# Reading a nanobody interface, one substitution at a time

The target is the Protein NO VEIN C-terminal domain-containing protein from Morganellaceae.

Target sequence: MNNIKKKGYHREHIYPNESFVQESIEKHFISKGFDIENKPNVDLSCVHPESRESWMIEAKGQSKSIGVDFKTAIGQIIFRMDNDDYKYGIAVPNTKQYLAQINKVPDLVIERLRLVFFVVSEDGSVSTLN

Starting nanobody sequence: QGQLVESGGGLVQPGGSLRLSCADAGSLFAYYYMGWYRQAPGKERELVARISSTGNTKYADFVKGRFTISRDNAKSTLYLQMNSLKPEDTAMYYCAKVNFSFLSGSGYYWGQGTRVTVSA

Every structure and binding effect described here is a computed prediction, and none has been measured.

## CDR2 and CDR1

The first candidate carries Lys58Gly in the nanobody's CDR2 (numbering runs sequentially along each chain, with no antibody scheme). It is expected to be a weaker binder than the start. Neither sequence can be placed reliably on the target, so contacts cannot explain the difference. The start remains the parent sequence, the best design so far and the basis for the next candidate.

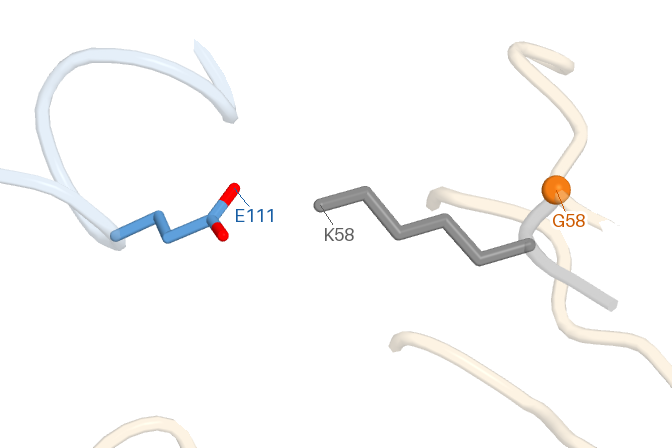
Lys58Gly is shown with target Glu111, with the old side chain in gray, the new one in orange and the target in blue. The close-ups each come from a single predicted structure, whose polar contacts are dashed; the text counts only contacts that most of the models share.

Tyr33Trp, in CDR1, is computed to be highly favorable. With tyrosine the complex has no dependable geometry. With tryptophan it does: the indole lies against the target's helical residues Asp107, Ile110 and Glu111 and its terminal Asn130, while the backbone hydrogen-bonds to that of target Leu129. The larger ring probably spans the space between the helix and the target's tail better than a phenol can. This candidate becomes the parent sequence.

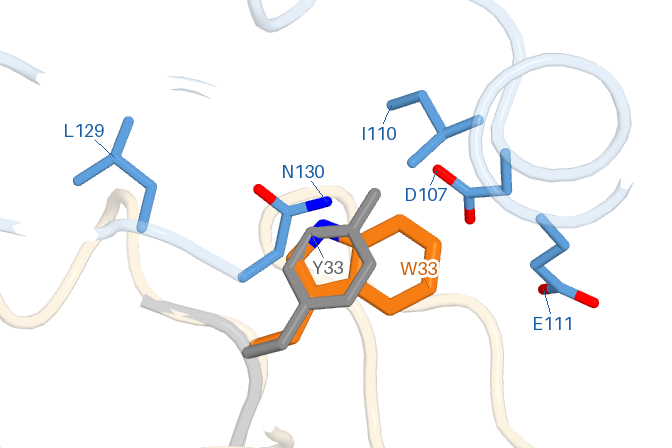
Tyr33Trp is shown among target Asp107, Ile110, Glu111, Leu129 and Asn130.

Pairing Trp33Leu with Ser101Phe in CDR3 is strongly disfavored by the calculation. In the parent sequence, Trp33 bridges helix and tail and Ser101 rests against target Trp55, whereas the candidate has no well-defined binding mode. Leucine may offer too little surface, or phenylalanine too much bulk, but the pair does not separate these effects.

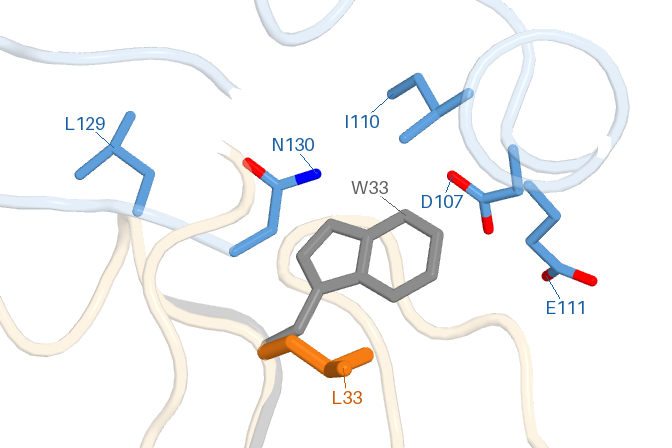
Trp33Leu is laid onto the parent's pose beside target Asp107, Ile110, Glu111, Leu129 and Asn130.

With Trp33Gln alone, the nanobody is expected to be a much weaker binder. The indole's contacts around target Ile110 are gone, and no reliable arrangement replaces them. Glutamine can donate a hydrogen bond, as tryptophan can, so what it lacks is more likely the broad, rigid, nonpolar face. Trp33 stays.

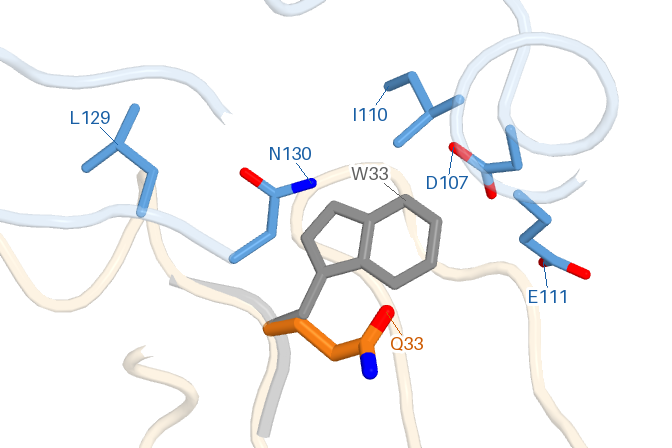
Trp33Gln is overlaid on the parent's pose with target Asp107, Ile110, Glu111, Leu129 and Asn130.

## CDR3 and the target's tail

Val98Trp, at the base of CDR3, is computed to be very unfavorable. Valine only grazes target Asn130, yet with tryptophan in its place the nanobody's position becomes uncertain. The lost contact seems too small to explain that. A bulky ring here may instead distort the loop, and the valine is kept.

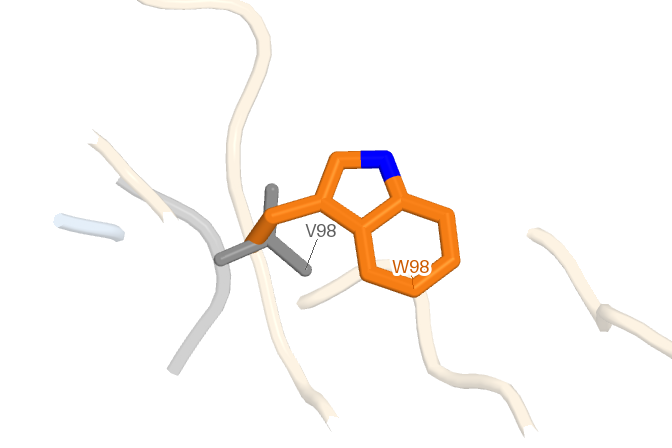
Val98Trp is shown with no target residue near enough to be drawn.

The next candidate combines Phe100Val and Ser101Ala and is expected to be a stronger binder. Like phenylalanine, Val100 touches target Ile110 and Asn130 and shares a backbone hydrogen bond with the latter, but it trades contact with Glu111 for Arg114. Ala101 stays against target Trp55 and also reaches Lys87, adding a backbone hydrogen bond to it.

The effects spread along CDR3. The nanobody's Tyr108 now meets target Thr128, while its Leu103 gives up contact with target Phe29 and Phe34 and a backbone hydrogen bond to Glu53. Compact nonpolar side chains may let the loop settle more comfortably, though neither substitution can be credited alone. Both enter the parent sequence.

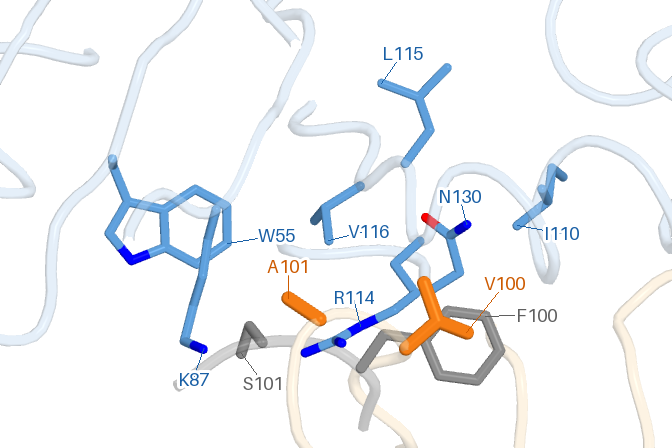
Phe100Val and Ser101Ala are shown with target Trp55, Lys87, Ile110, Arg114, Leu115, Val116 and Asn130.

## Facing the helix around target Glu111

The calculation disfavors Arg50Pro in CDR2. Arginine forms a salt bridge with target Glu111, while proline makes no lasting contact with the target. Farther away, the nanobody's Phe102 loses touch with target Glu53 and Lys87. Removing the charge pair is a likely cost, and proline may also strain the local backbone. The parent sequence keeps Arg50.

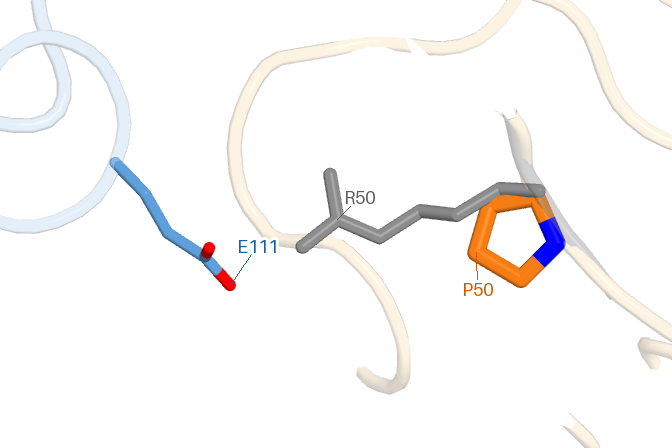
Arg50Pro is shown with target Glu111.

Tyr32Leu together with Trp33Tyr is computed to be highly unfavorable. The parent's Tyr32 lies along target Thr128 and Leu129, next to Trp33 and its contacts with the helix, but the candidate finds no convincing placement. Tyrosine at 33 has already fared far worse than tryptophan in the starting background, so that reversal could be enough. The part played by Leu32 is unresolved.

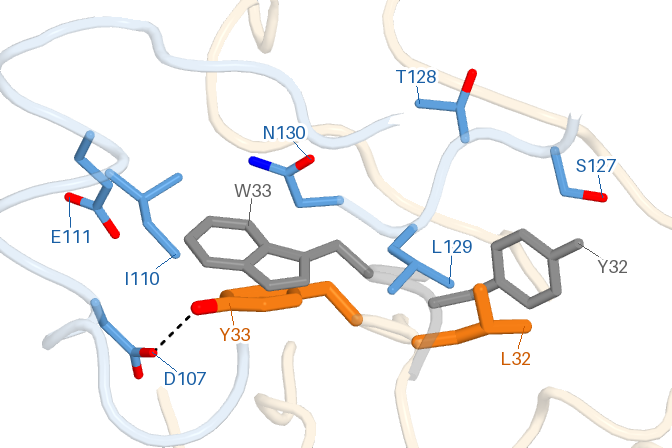
Tyr32Leu and Trp33Tyr are shown with target Asp107, Ile110, Glu111 and Ser127 through Asn130.

A candidate with Trp33Asn is expected to be a far weaker binder. It has no settled position on the target, and a short polar amide seems unable to cover the surface from target Asp107 to Asn130 as the indole does. Tyrosine, glutamine and asparagine all fall short in single comparisons, which suggests that this site needs a ring system of tryptophan's size and shape.

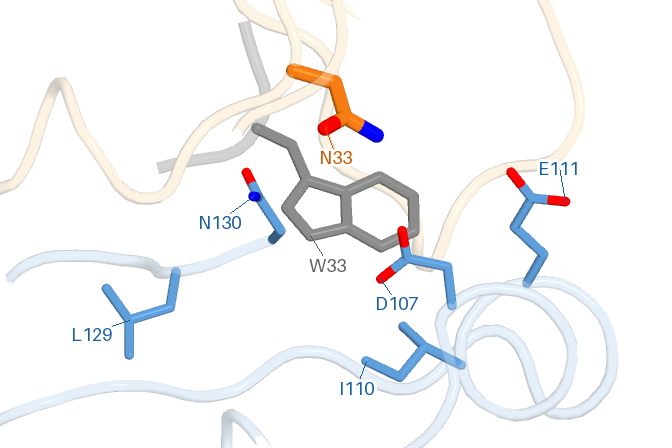
Trp33Asn is shown among target Asp107, Ile110, Glu111, Leu129 and Asn130.

## Polar positions in CDR3 and CDR2

Asn99Thr is favored by the calculation. Asparagine only brushes target Trp55, Val116, Thr128 and Asn130, whereas threonine makes a hydrogen bond to the backbone of Asn130. Next door, the nanobody's Val100 no longer nestles against Asn130, although their backbone hydrogen bond survives. Threonine's short, branched side chain probably holds its hydroxyl where a well-defined bond can replace loose contacts. Thr99 is carried into the parent sequence.

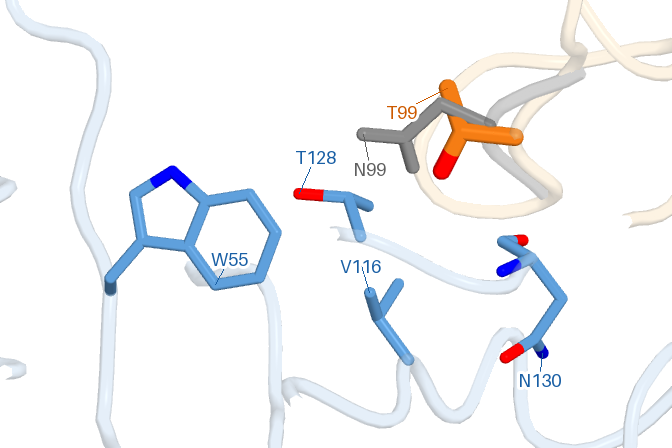
Asn99Thr is shown with target Trp55, Val116, Thr128 and Asn130.

Back in CDR2, Lys58Asn is computed to be very unfavorable. In the current parent sequence, Lys58 joins Arg50 in pairing with the negative charge of target Glu111. Asparagine is shorter and neutral, and with it the complex is no longer modelled reliably. Glycine at this position also fares worse than lysine, so reach and positive charge plausibly matter.

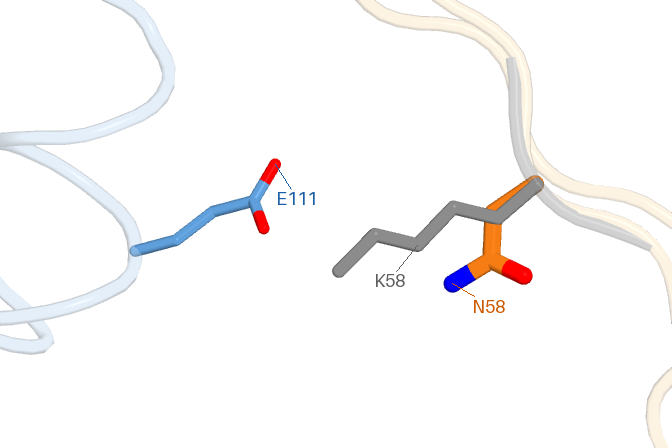
Lys58Asn is laid onto the parent's pose near target Glu111.

Combining Ser53Tyr with Thr99Phe gives a candidate that is expected to be a much weaker binder. The parent's Ser53 has only fleeting contact with target Asn103, while its Thr99 bonds to the backbone of target Asn130. With both replaced, no clear binding mode emerges. Phenylalanine has no hydroxyl to supply that bond, and either ring could crowd the interface, so the blame cannot be assigned to one.

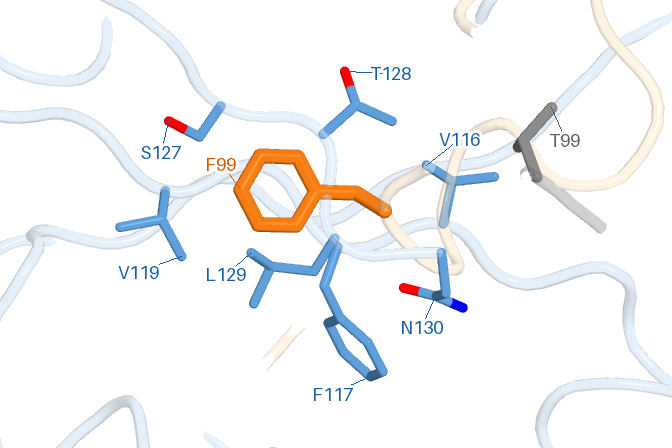
Thr99Phe is overlaid on the parent's pose with target Val116, Phe117, Val119 and Ser127 through Asn130.

## Around target Thr128 and Leu129

The calculation strongly disfavors Tyr31Leu with Phe102Gly. In the parent sequence, Tyr31 in CDR1 covers target Leu99, Asn103 and Leu129, and Phe102 in CDR3 leans on target Lys87. The candidate cannot be positioned with any certainty. It loses aromatic surface in separate loops, and glycine may also loosen CDR3, but how much each substitution costs is unknown.

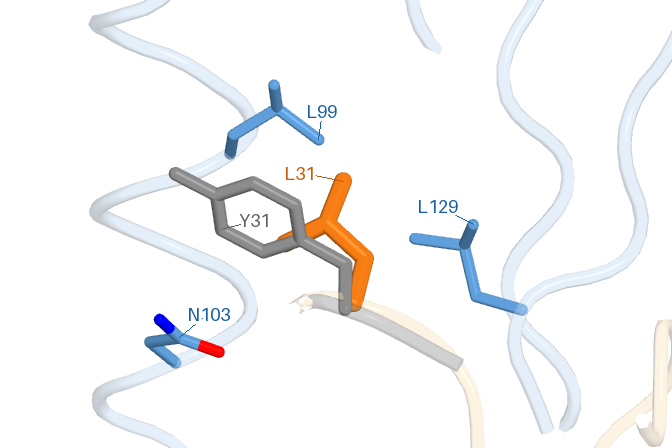
Tyr31Leu is laid onto the parent's pose with target Leu99, Asn103 and Leu129.

Thr99His on its own is computed to be highly unfavorable. Threonine's hydrogen bond to the backbone of target Asn130 gives way to a poorly defined complex. Histidine can form hydrogen bonds too, so polarity alone appears insufficient. Asparagine is accommodated, threonine does better, and both candidates with a ring here fare badly, a pattern consistent with a tight space.

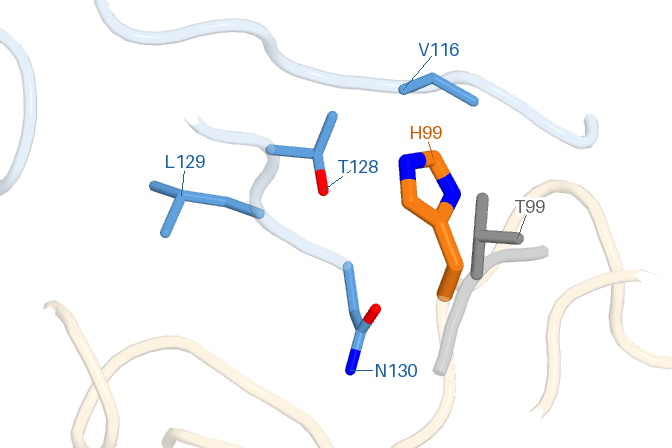
Thr99His is shown with target Val116, Thr128, Leu129 and Asn130.

With Tyr32Phe, the nanobody is expected to be a far weaker binder. Tyrosine contacts target Thr128 and Leu129, while phenylalanine retains only Leu129, and the nanobody shifts on the target. Its Trp33 loses the backbone hydrogen bond with target Leu129 and the contact with Asn130, and its Thr54 loses a hydrogen bond to target Asp107.

New contacts appear without making up the difference: Leu28 meets target Val119, Thr54 meets target Asn103, and Thr99 bonds to the backbone of target Thr128. The tyrosine hydroxyl may help keep CDR1 aligned with the tail, although the contacts do not show how. Tyr32 is retained.

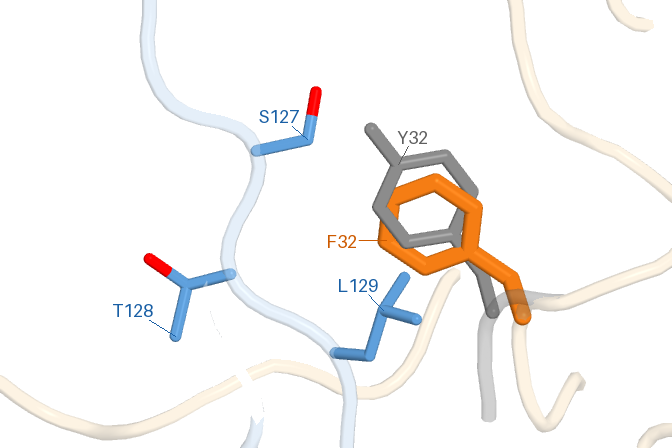
Tyr32Phe is shown with target Ser127, Thr128 and Leu129.

## Beside target Asp107 and Arg114

Asn56His in CDR2 with Leu103Gln in CDR3 is computed to be roughly neutral. Histidine both touches and hydrogen-bonds to target Asp107, just as asparagine does. The nanobody's Leu103 sits against target Arg114, which glutamine only skims. Both positions may be tolerant, or their effects may cancel. The parent sequence is left as it is.

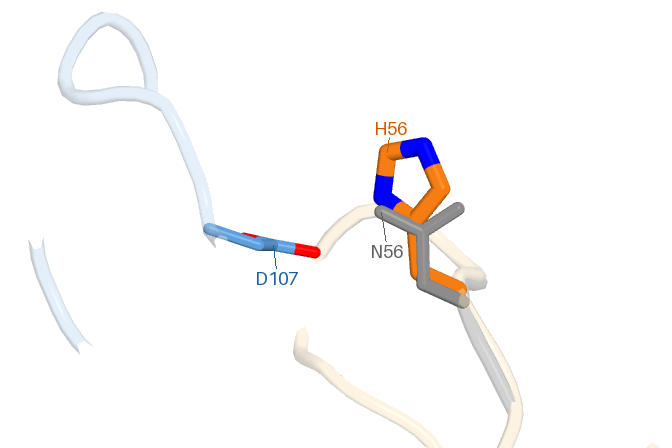
Asn56His is shown with target Asp107.

## The whole interface

The best design overall carries Tyr33Trp, Asn99Thr, Phe100Val and Ser101Ala. It is expected to be a much stronger binder than the start, and its interface is predicted with confidence.

Final nanobody sequence: QGQLVESGGGLVQPGGSLRLSCADAGSLFAYYWMGWYRQAPGKERELVARISSTGNTKYADFVKGRFTISRDNAKSTLYLQMNSLKPEDTAMYYCAKVTVAFLSGSGYYWGQGTRVTVSA

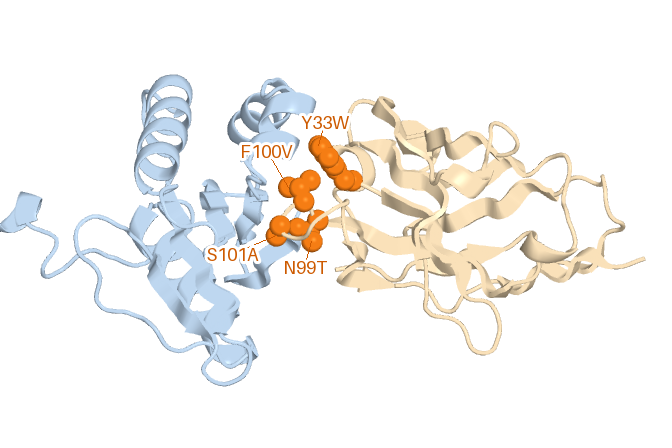
The final complex is shown with the target in pale blue, the nanobody in pale orange and the side chains that differ from the start as orange spheres.

The predictions favor a binder that holds the target's helix and tail together. The clearest preference is for tryptophan at nanobody position 33, with its ring against target Asp107, Ile110, Glu111 and Asn130 and its backbone paired with Leu129. Beside it, position 32 does best as tyrosine, hydroxyl included. The nanobody's Leu28 and Tyr31 cover target Leu99, though neither is tested alone.

In CDR2, the favored side chains complement the acidic face of the helix. Long, positively charged Arg50 and Lys58 pair with target Glu111, while polar Ser52, Thr54 and Asn56 hydrogen-bond to target Asp107. In CDR3, the predictions favor a compact stretch: valine at 98, threonine at 99 to bond with the target's terminal backbone, and valine and alanine as a pair at 100 and 101.

The substitutions to avoid, by these predictions, are those that shrink Trp33, strip the hydroxyl from Tyr32, remove either positive charge facing target Glu111, or place a bulky ring at position 98 or 99.